The target is the copper resistance protein NlpE from Pasteurellaceae: MKKIALVGFTAAILSACSLLPQKSVTGTYAGELPCADCEKIQAKLTLNADKTYQYDTVYFKDKKEYAYRDNGTYSWEPNKTNVIRLEKASGNLAFQVSDSHVEICDPNGNTVKSKHNYKLQKVR

The starting design is a 68-residue minibinder: SKYKYYAKVYIYEGRIEWFFYDAENNALLAIGHPPDDVANDKEKLRQYLAKKFDIDPDDLDVIIDVIQ

Folding the sequences together gives this model.
Amino acid sequence: MKKIALVGFTAAILSACSLLPQKSVTGTYAGELPCADCEKIQAKLTLNADKTYQYDTVYFKDKKEYAYRDNGTYSWEPNKTNVIRLEKASGNLAFQVSDSHVEICDPNGNTVKSKHNYKLQKVR
Amino acid sequence: SKYKYYAKVYIYEGRIEWFFYDAENNALLAIGHPPDDVANDKEKLRQYLAKKFDIDPDDLDVIIDVIQ
């Protein structure tokens, strides 16, 4: 006598049953930013899936380089469309996120009024 | 309130960055890295930024912020 017990499989697919939430912002974004009293700022923002970030900047001034690094967590800005804020970063920076880039915001989460160079392009 | 502009200046471990804001709108206007000879003096920073942006120094608040 062979008993075939079909034990009901409770598929733990809850991790795959999420509604499509907000779009993923993870990746690395890089570019040059304007500097009012130096030649330029090279910037790189890395956004991780665990809500951590790394923000690297290099100020080019008088043939010297001044490199800085900020690490912390990021979160979605309340009452703003597609804006993240970097906690404990110099300047308390916020970025408006698009599919191909991020753009520096003012403290209220609005883009800075400029034609050029406030965007970091997604490179990865 | 009484200031039209403010600047946040971040100083630590050889880092010095300034962020210049319109206080009425809380809008970021500019970012920079000041000369070394003004970097350690709040009043020199006020005069430097006021001259750079052509504003009355009395309208500019300078806030030194230290990041650990």
């Amino acid at each position: 006598m062979k008993k075939i017990a079909l034990v009901g499989f409770t598929a733990a697919i809850l991790s795959a049953c999420s509604l499509l939430p907000q779009k993923s912002v993870t990746g690395t974004y890089a570019g040059e930013l304007p500097c009012a009293d130096c030649e330029k700022i090279q910037a790189k923002l890395t956004l991780n899936a665990d809500k951590t970030y790394q923000y690297d900047t290099v100020y080019f001034k008088d043939k010297k380089e001044y490199a800085y690094r900020d690490n912390g967590t990021y979160s979605w800005e309340p009452n703003k469309t597609n804006v993240i804020r970097l906690e404990k970063a110099s300047g308390n920076l916020a970025f408006q996120v698009s599919d191909s880039h991020v753009e520096i915001c003012d403290p209220n989460g609005n883009t800075v009024k400029s034609k050029h160079n406030y965007k970091l392009q997604k490179v990865r | 309130s009484k200031y039209k502009y403010y600047a946040k200046v971040y100083i630590y471990e050889g880092r010095i960055e300034w962020f210049f804001y319109d206080a009425e709108n809380n809008a970021l206007l500019a970012i920079g890295h000041p000369p070394d000879d003004v970097a350690n003096d709040k009043e020199k920073l006020r005069q430097y930024l006021a001259k750079k942006f052509d504003i009355d120094p009395d309208d500019l608040d300078v806030i030194i912020d230290v990041i650990q």

The site spans NlpE strands bearing Tyr59, Tyr68 and Asp70, and NlpE loops around Asp37, Ser90 and Pro107. Each binder mutant is built on and compared with the best design so far, called the reference. All structures and effects on binding are computed, and none has been checked by experiment.

The first mutant is Y12R/E17K/F19L. In the binder's sheet, Tyr12 grazes NlpE Asp70, Glu17 hydrogen-bonds to NlpE Tyr59 and Ser90, and Phe19 rests against NlpE Ser90 and Leu93. The mutant underperforms in silico. Arg12 takes over Arg15's salt bridge to NlpE Asp70, Lys17 loses the hydrogen bonds, and Leu19 scarcely reaches the target. Any of these could be responsible.

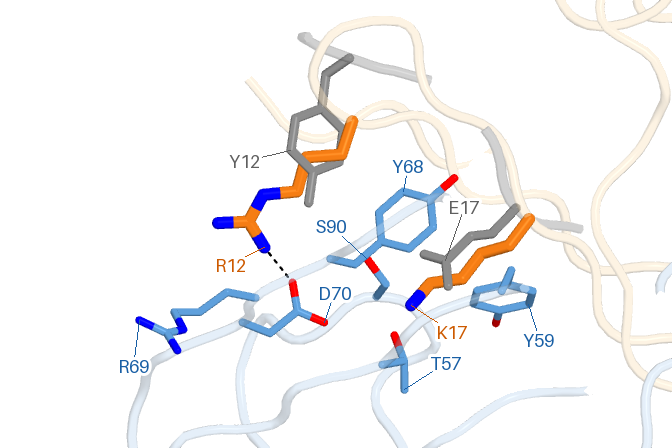
E17K and Y12R near NlpE Tyr59, Asp70 and Ser90, with old side chains gray, new ones orange and target residues blue. Throughout, dashed lines are the polar contacts of just the one model drawn; the text goes by what most predictions agree on, which may be fewer bonds.

E17T alone shortens the strand 2 side chain that links NlpE Tyr59 and Ser90. It also underperforms. Thr17 still bonds to NlpE Tyr59, but the packing there and the bond to NlpE Ser90 disappear, probably a real cost in this background.

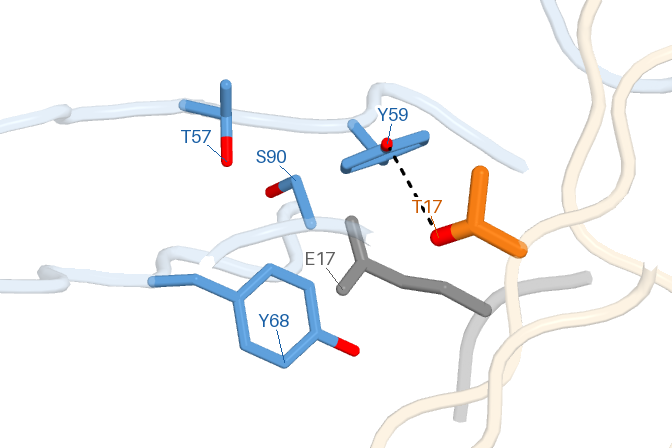
E17T beside NlpE Tyr59 and Ser90.

E17M/H33F/K52R changes Glu17 together with loop residue His33, which contacts NlpE Asp37, Tyr59, Lys61 and Tyr68, and helix residue Lys52, which holds NlpE Ala36 and Asp37. The result falls far below the reference. No reliable bound arrangement emerges, so contacts cannot identify the cause.

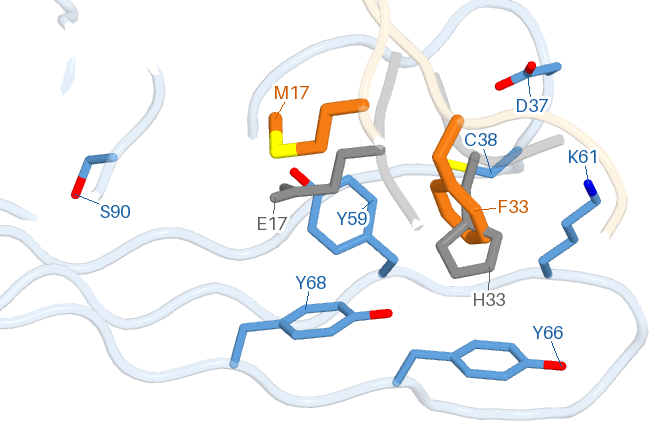
H33F and E17M near NlpE Tyr59, Lys61 and Tyr68.

R15N replaces the strand 2 arginine that lies against NlpE Tyr68 and pairs with NlpE Asp70. In silico, it underperforms badly. The binder can no longer be placed with confidence, suggesting that the long, positive side chain is an anchor that a short, neutral one cannot replace.

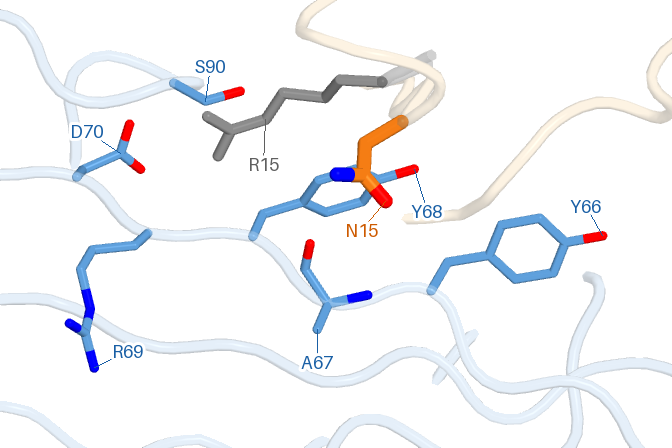
R15N, overlaid on the earlier pose, near NlpE Tyr68 and Asp70.

I31T alters a strand 3 residue whose backbone bonds to that of NlpE Ala36. The predicted loss is large, and the binding mode becomes uncertain. Threonine retains the branched shape, so its polarity or smaller size may be at fault.

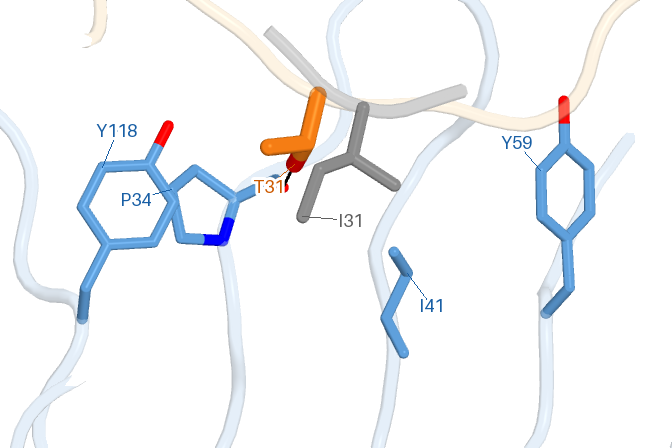
I31T near NlpE Pro34, Ile41 and Tyr118.

N25V/N26D/A27Y covers the entry to strand 3, where only Asn26 brushes the target, at NlpE Asp106. This mutant underperforms the reference. Asp26 gains a hydrogen bond to NlpE Asn108 and Tyr27 to NlpE Lys113, gains that leave the decline unexplained.

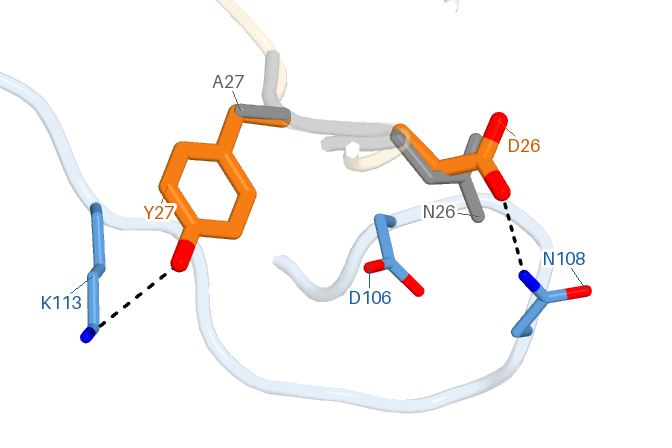
N26D and A27Y near NlpE Asp106, Asn108 and Lys113, with the old binder overlaid on the new pose.

H33L replaces the loop histidine that leans on NlpE Tyr59 and hydrogen-bonds to NlpE Tyr68. It outperforms the starting design in silico and becomes the reference. Leu33 gives up that bond but keeps the packing and its backbone bonds to NlpE Asp37 and Lys61. Meanwhile, Leu28 settles against NlpE Ile104 and Ile31 against NlpE Ile41. An aliphatic side chain here may let the adjoining strand seat more closely.

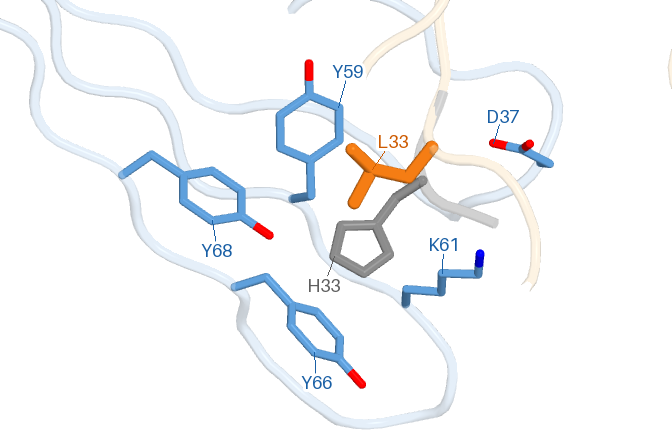
H33L among NlpE Asp37, Tyr59, Lys61 and Tyr68.

A27Y, now alone, enlarges an alanine that touches NlpE Lys113 in the new reference. The substitution underperforms. Tyr27 keeps the contact, but Asn26 loses its bonds to the backbone of NlpE Thr111 and Lys113, and Tyr6 leaves NlpE Pro107. The bulky ring probably disturbs the backbone pairing.

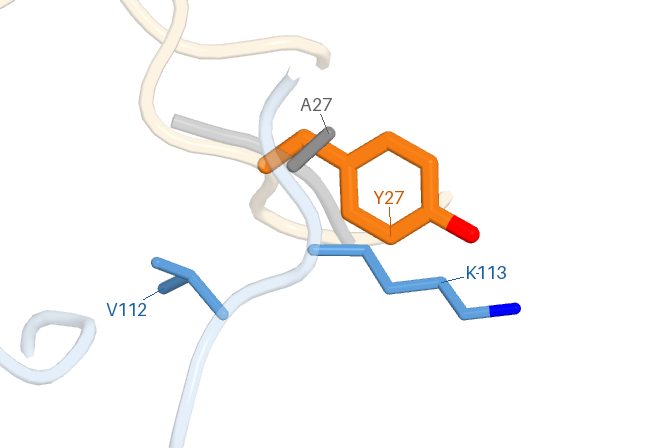
A27Y beside NlpE Val112 and Lys113.

In Y6H/G32L/K52R, the original Tyr6 lies on NlpE Pro107, Gly32 skims NlpE Cys35, Asp37 and Tyr59, and Lys52 grips NlpE Ala36 and Asp37. The mutant underperforms by a wide margin. His6 loses contact, and Leu32 presses on NlpE Ala36 and Asp37 while Trp18 and Arg52 lose packing there. Crowding of this loop is plausible, though no substitution is isolated.

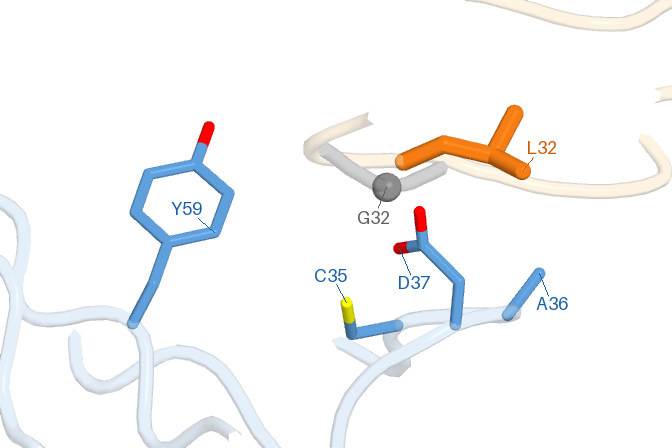
G32L near NlpE Cys35, Ala36 and Asp37.

K52V removes the helix lysine that bonds to the backbone of NlpE Ala36 and lies along NlpE Asp37. Modeled performance drops steeply. Val52 makes no lasting contact, presumably being too short and lacking a side-chain hydrogen-bond donor, and contacts made by Tyr6 and Asn26 also vanish.

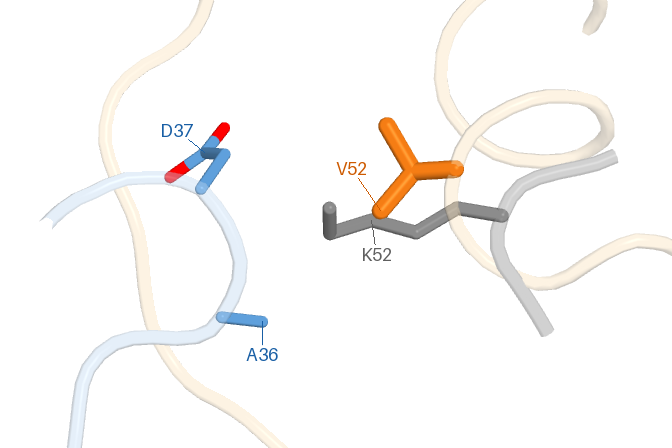
K52V opposite NlpE Ala36 and Asp37.

Y12L exchanges a strand 1 tyrosine that now bonds to the backbone of NlpE Ser90 and Gly91. The mutant roughly matches the reference, which is retained. Leu12 has no persistent partner, so the tyrosine's contacts appear dispensable.

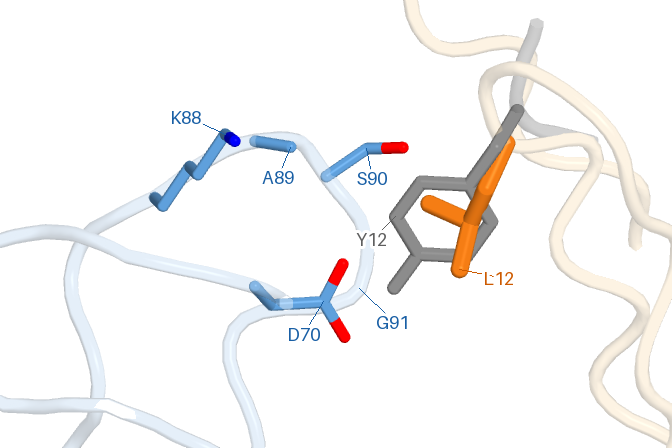
Y12L near NlpE Asp70, Ser90 and Gly91.

Y10H changes the neighboring tyrosine on that strand, which covers NlpE Ser90 and Gly91. It outperforms in silico and joins H33L in the reference. His10 preserves the packing and adds a hydrogen bond to the backbone of NlpE Ser90, although Glu17 stops packing against NlpE Tyr59. The smaller polar ring may better suit this exposed backbone.

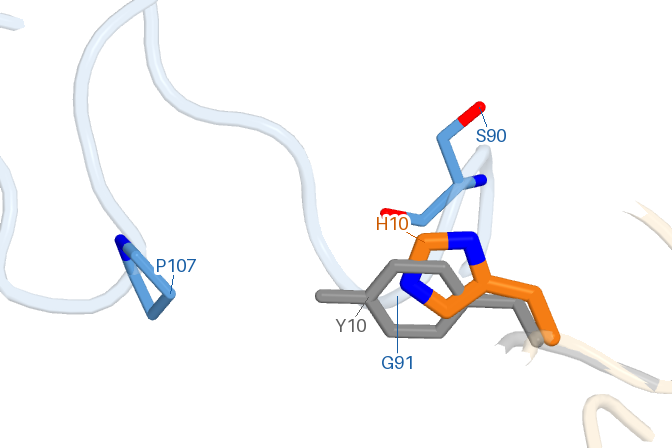
Y10H beside NlpE Ser90 and Gly91.

Y21L/L29I/I31L alters strands 2 and 3. Tyr21 covers NlpE Asp106 and Pro107, Leu29 grazes NlpE His116 and Tyr118, and Ile31 nestles against NlpE Ile41 and Tyr118. The combination underperforms severely. Ile29 gains packing and Leu31 keeps its backbone bond, but Leu21 disengages, Tyr6 leaves NlpE Pro107, and Trp18 releases NlpE Asp37. The lost aromatic contacts may outweigh the gains.

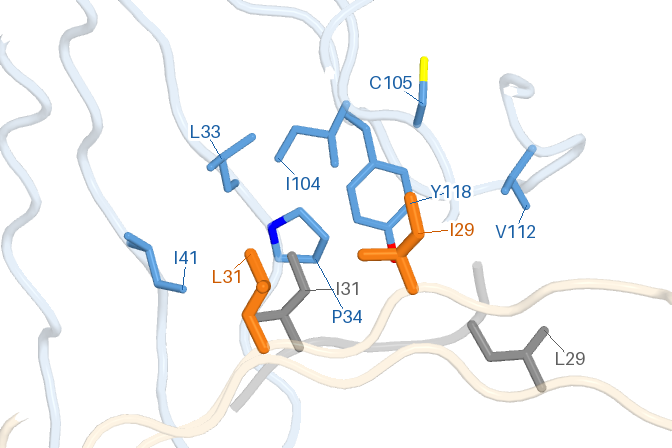
I31L and L29I near NlpE Ile41, Ile104 and Tyr118.

P35K/K52R/D65H combines a change at Lys52 with changes at Pro35, lightly touching NlpE Lys61, and Asp65, lightly touching NlpE Gly91. It trails the reference by far. Lys35 remains marginal, His65 bonds to NlpE Asn92, and Arg52 keeps its bond to NlpE Ala36 but not the packing there. Every mutant containing K52R has fared very poorly, which casts suspicion on arginine without isolating it.

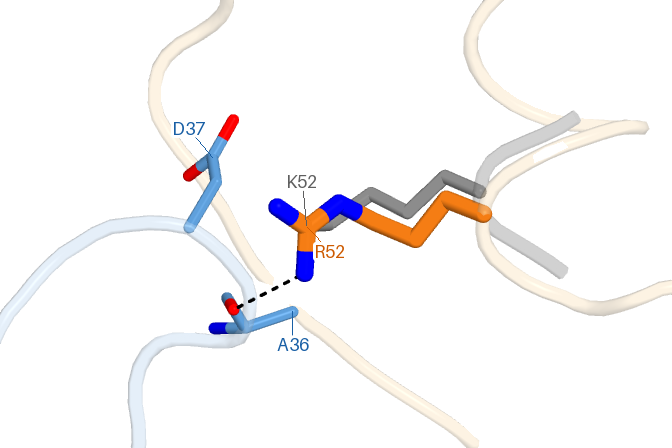
K52R beside NlpE Ala36 and Asp37.

H10N/Y12K/E17T replaces residues that all hydrogen-bond to NlpE Ser90, with Glu17 also bonding to NlpE Tyr59. The mutant outperforms the reference in silico, and all three substitutions are carried forward. Asn10 makes only slight contact, Thr17 packs against NlpE Tyr59, and Lys12 bonds to the backbone of NlpE Ala89 and forms a salt bridge with NlpE Asp70. Arg15 keeps its own bridge, unlike in the Arg12 mutant, while Lys8 and Tyr21 gain bonds to the target backbone. Better charge pairing may contribute. Since E17T underperformed alone, its effect seems either outweighed or altered by the other substitutions.

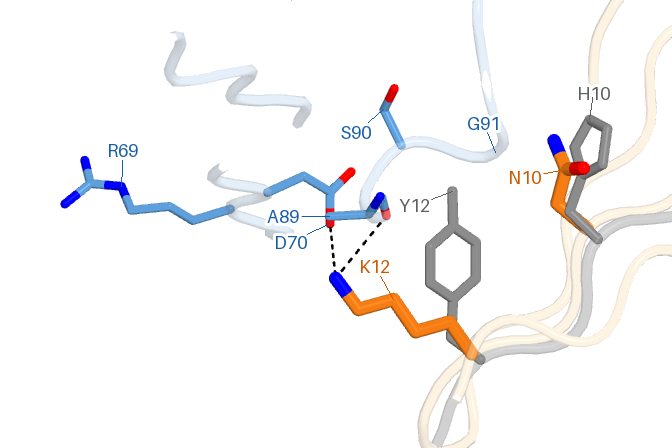
Y12K and H10N near NlpE Asp70, Ala89 and Ser90.

K52V is repeated on this reference, where Lys52 still holds NlpE Ala36 and Asp37. It underperforms, though less sharply than before. Val52 again loses contact, Leu28 its bond to NlpE Ser114, and Leu33 its packing on NlpE Cys38. The remodeled sheet may partly cushion the loss.

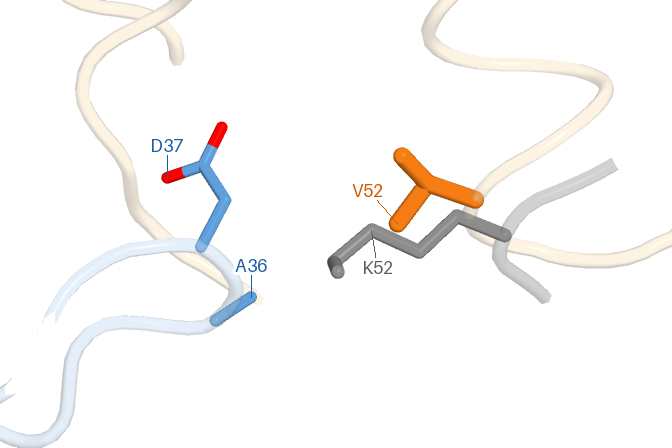
K52V in the updated reference, near NlpE Ala36 and Asp37.

The best design overall is Y10N/Y12K/E17T/H33L, which far outperforms the start in silico and has a confidently modeled interface: SKYKYYAKVNIKEGRITWFFYDAENNALLAIGLPPDDVANDKEKLRQYLAKKFDIDPDDLDVIIDVIQ

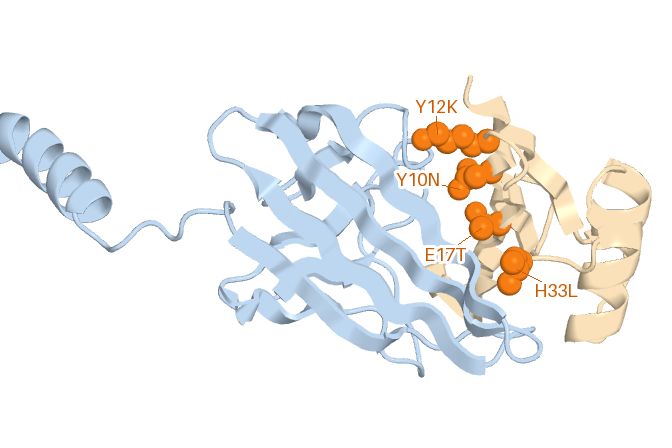
The final complex, with NlpE pale blue, the binder pale orange and the substituted side chains as orange spheres.

The predictions favor positive charge facing NlpE Asp70, supplied by Arg15 and Lys12. At NlpE Ala36 and Asp37, they favor the reach and hydrogen bonding of Lys52, alongside Trp18 and Tyr48. Aliphatic Leu28, Ile31 and Leu33 suit the nonpolar surfaces of NlpE Ile104, Ile41 and Tyr59, while aromatic Tyr6, Phe19 and Tyr21 cover NlpE Leu93 and Pro107. Position 10 suits a polar residue smaller than tyrosine, and Thr17 is supported only in combination.

The models disfavor shortening Arg15 or Lys52, making position 31 polar, and placing a large ring at position 27, where strand 3 pairs with the target backbone. Bulk at position 32, arginine at 52 and removal of the rings at 6, 19 or 21 also look unfavorable, although that evidence comes only from combined substitutions.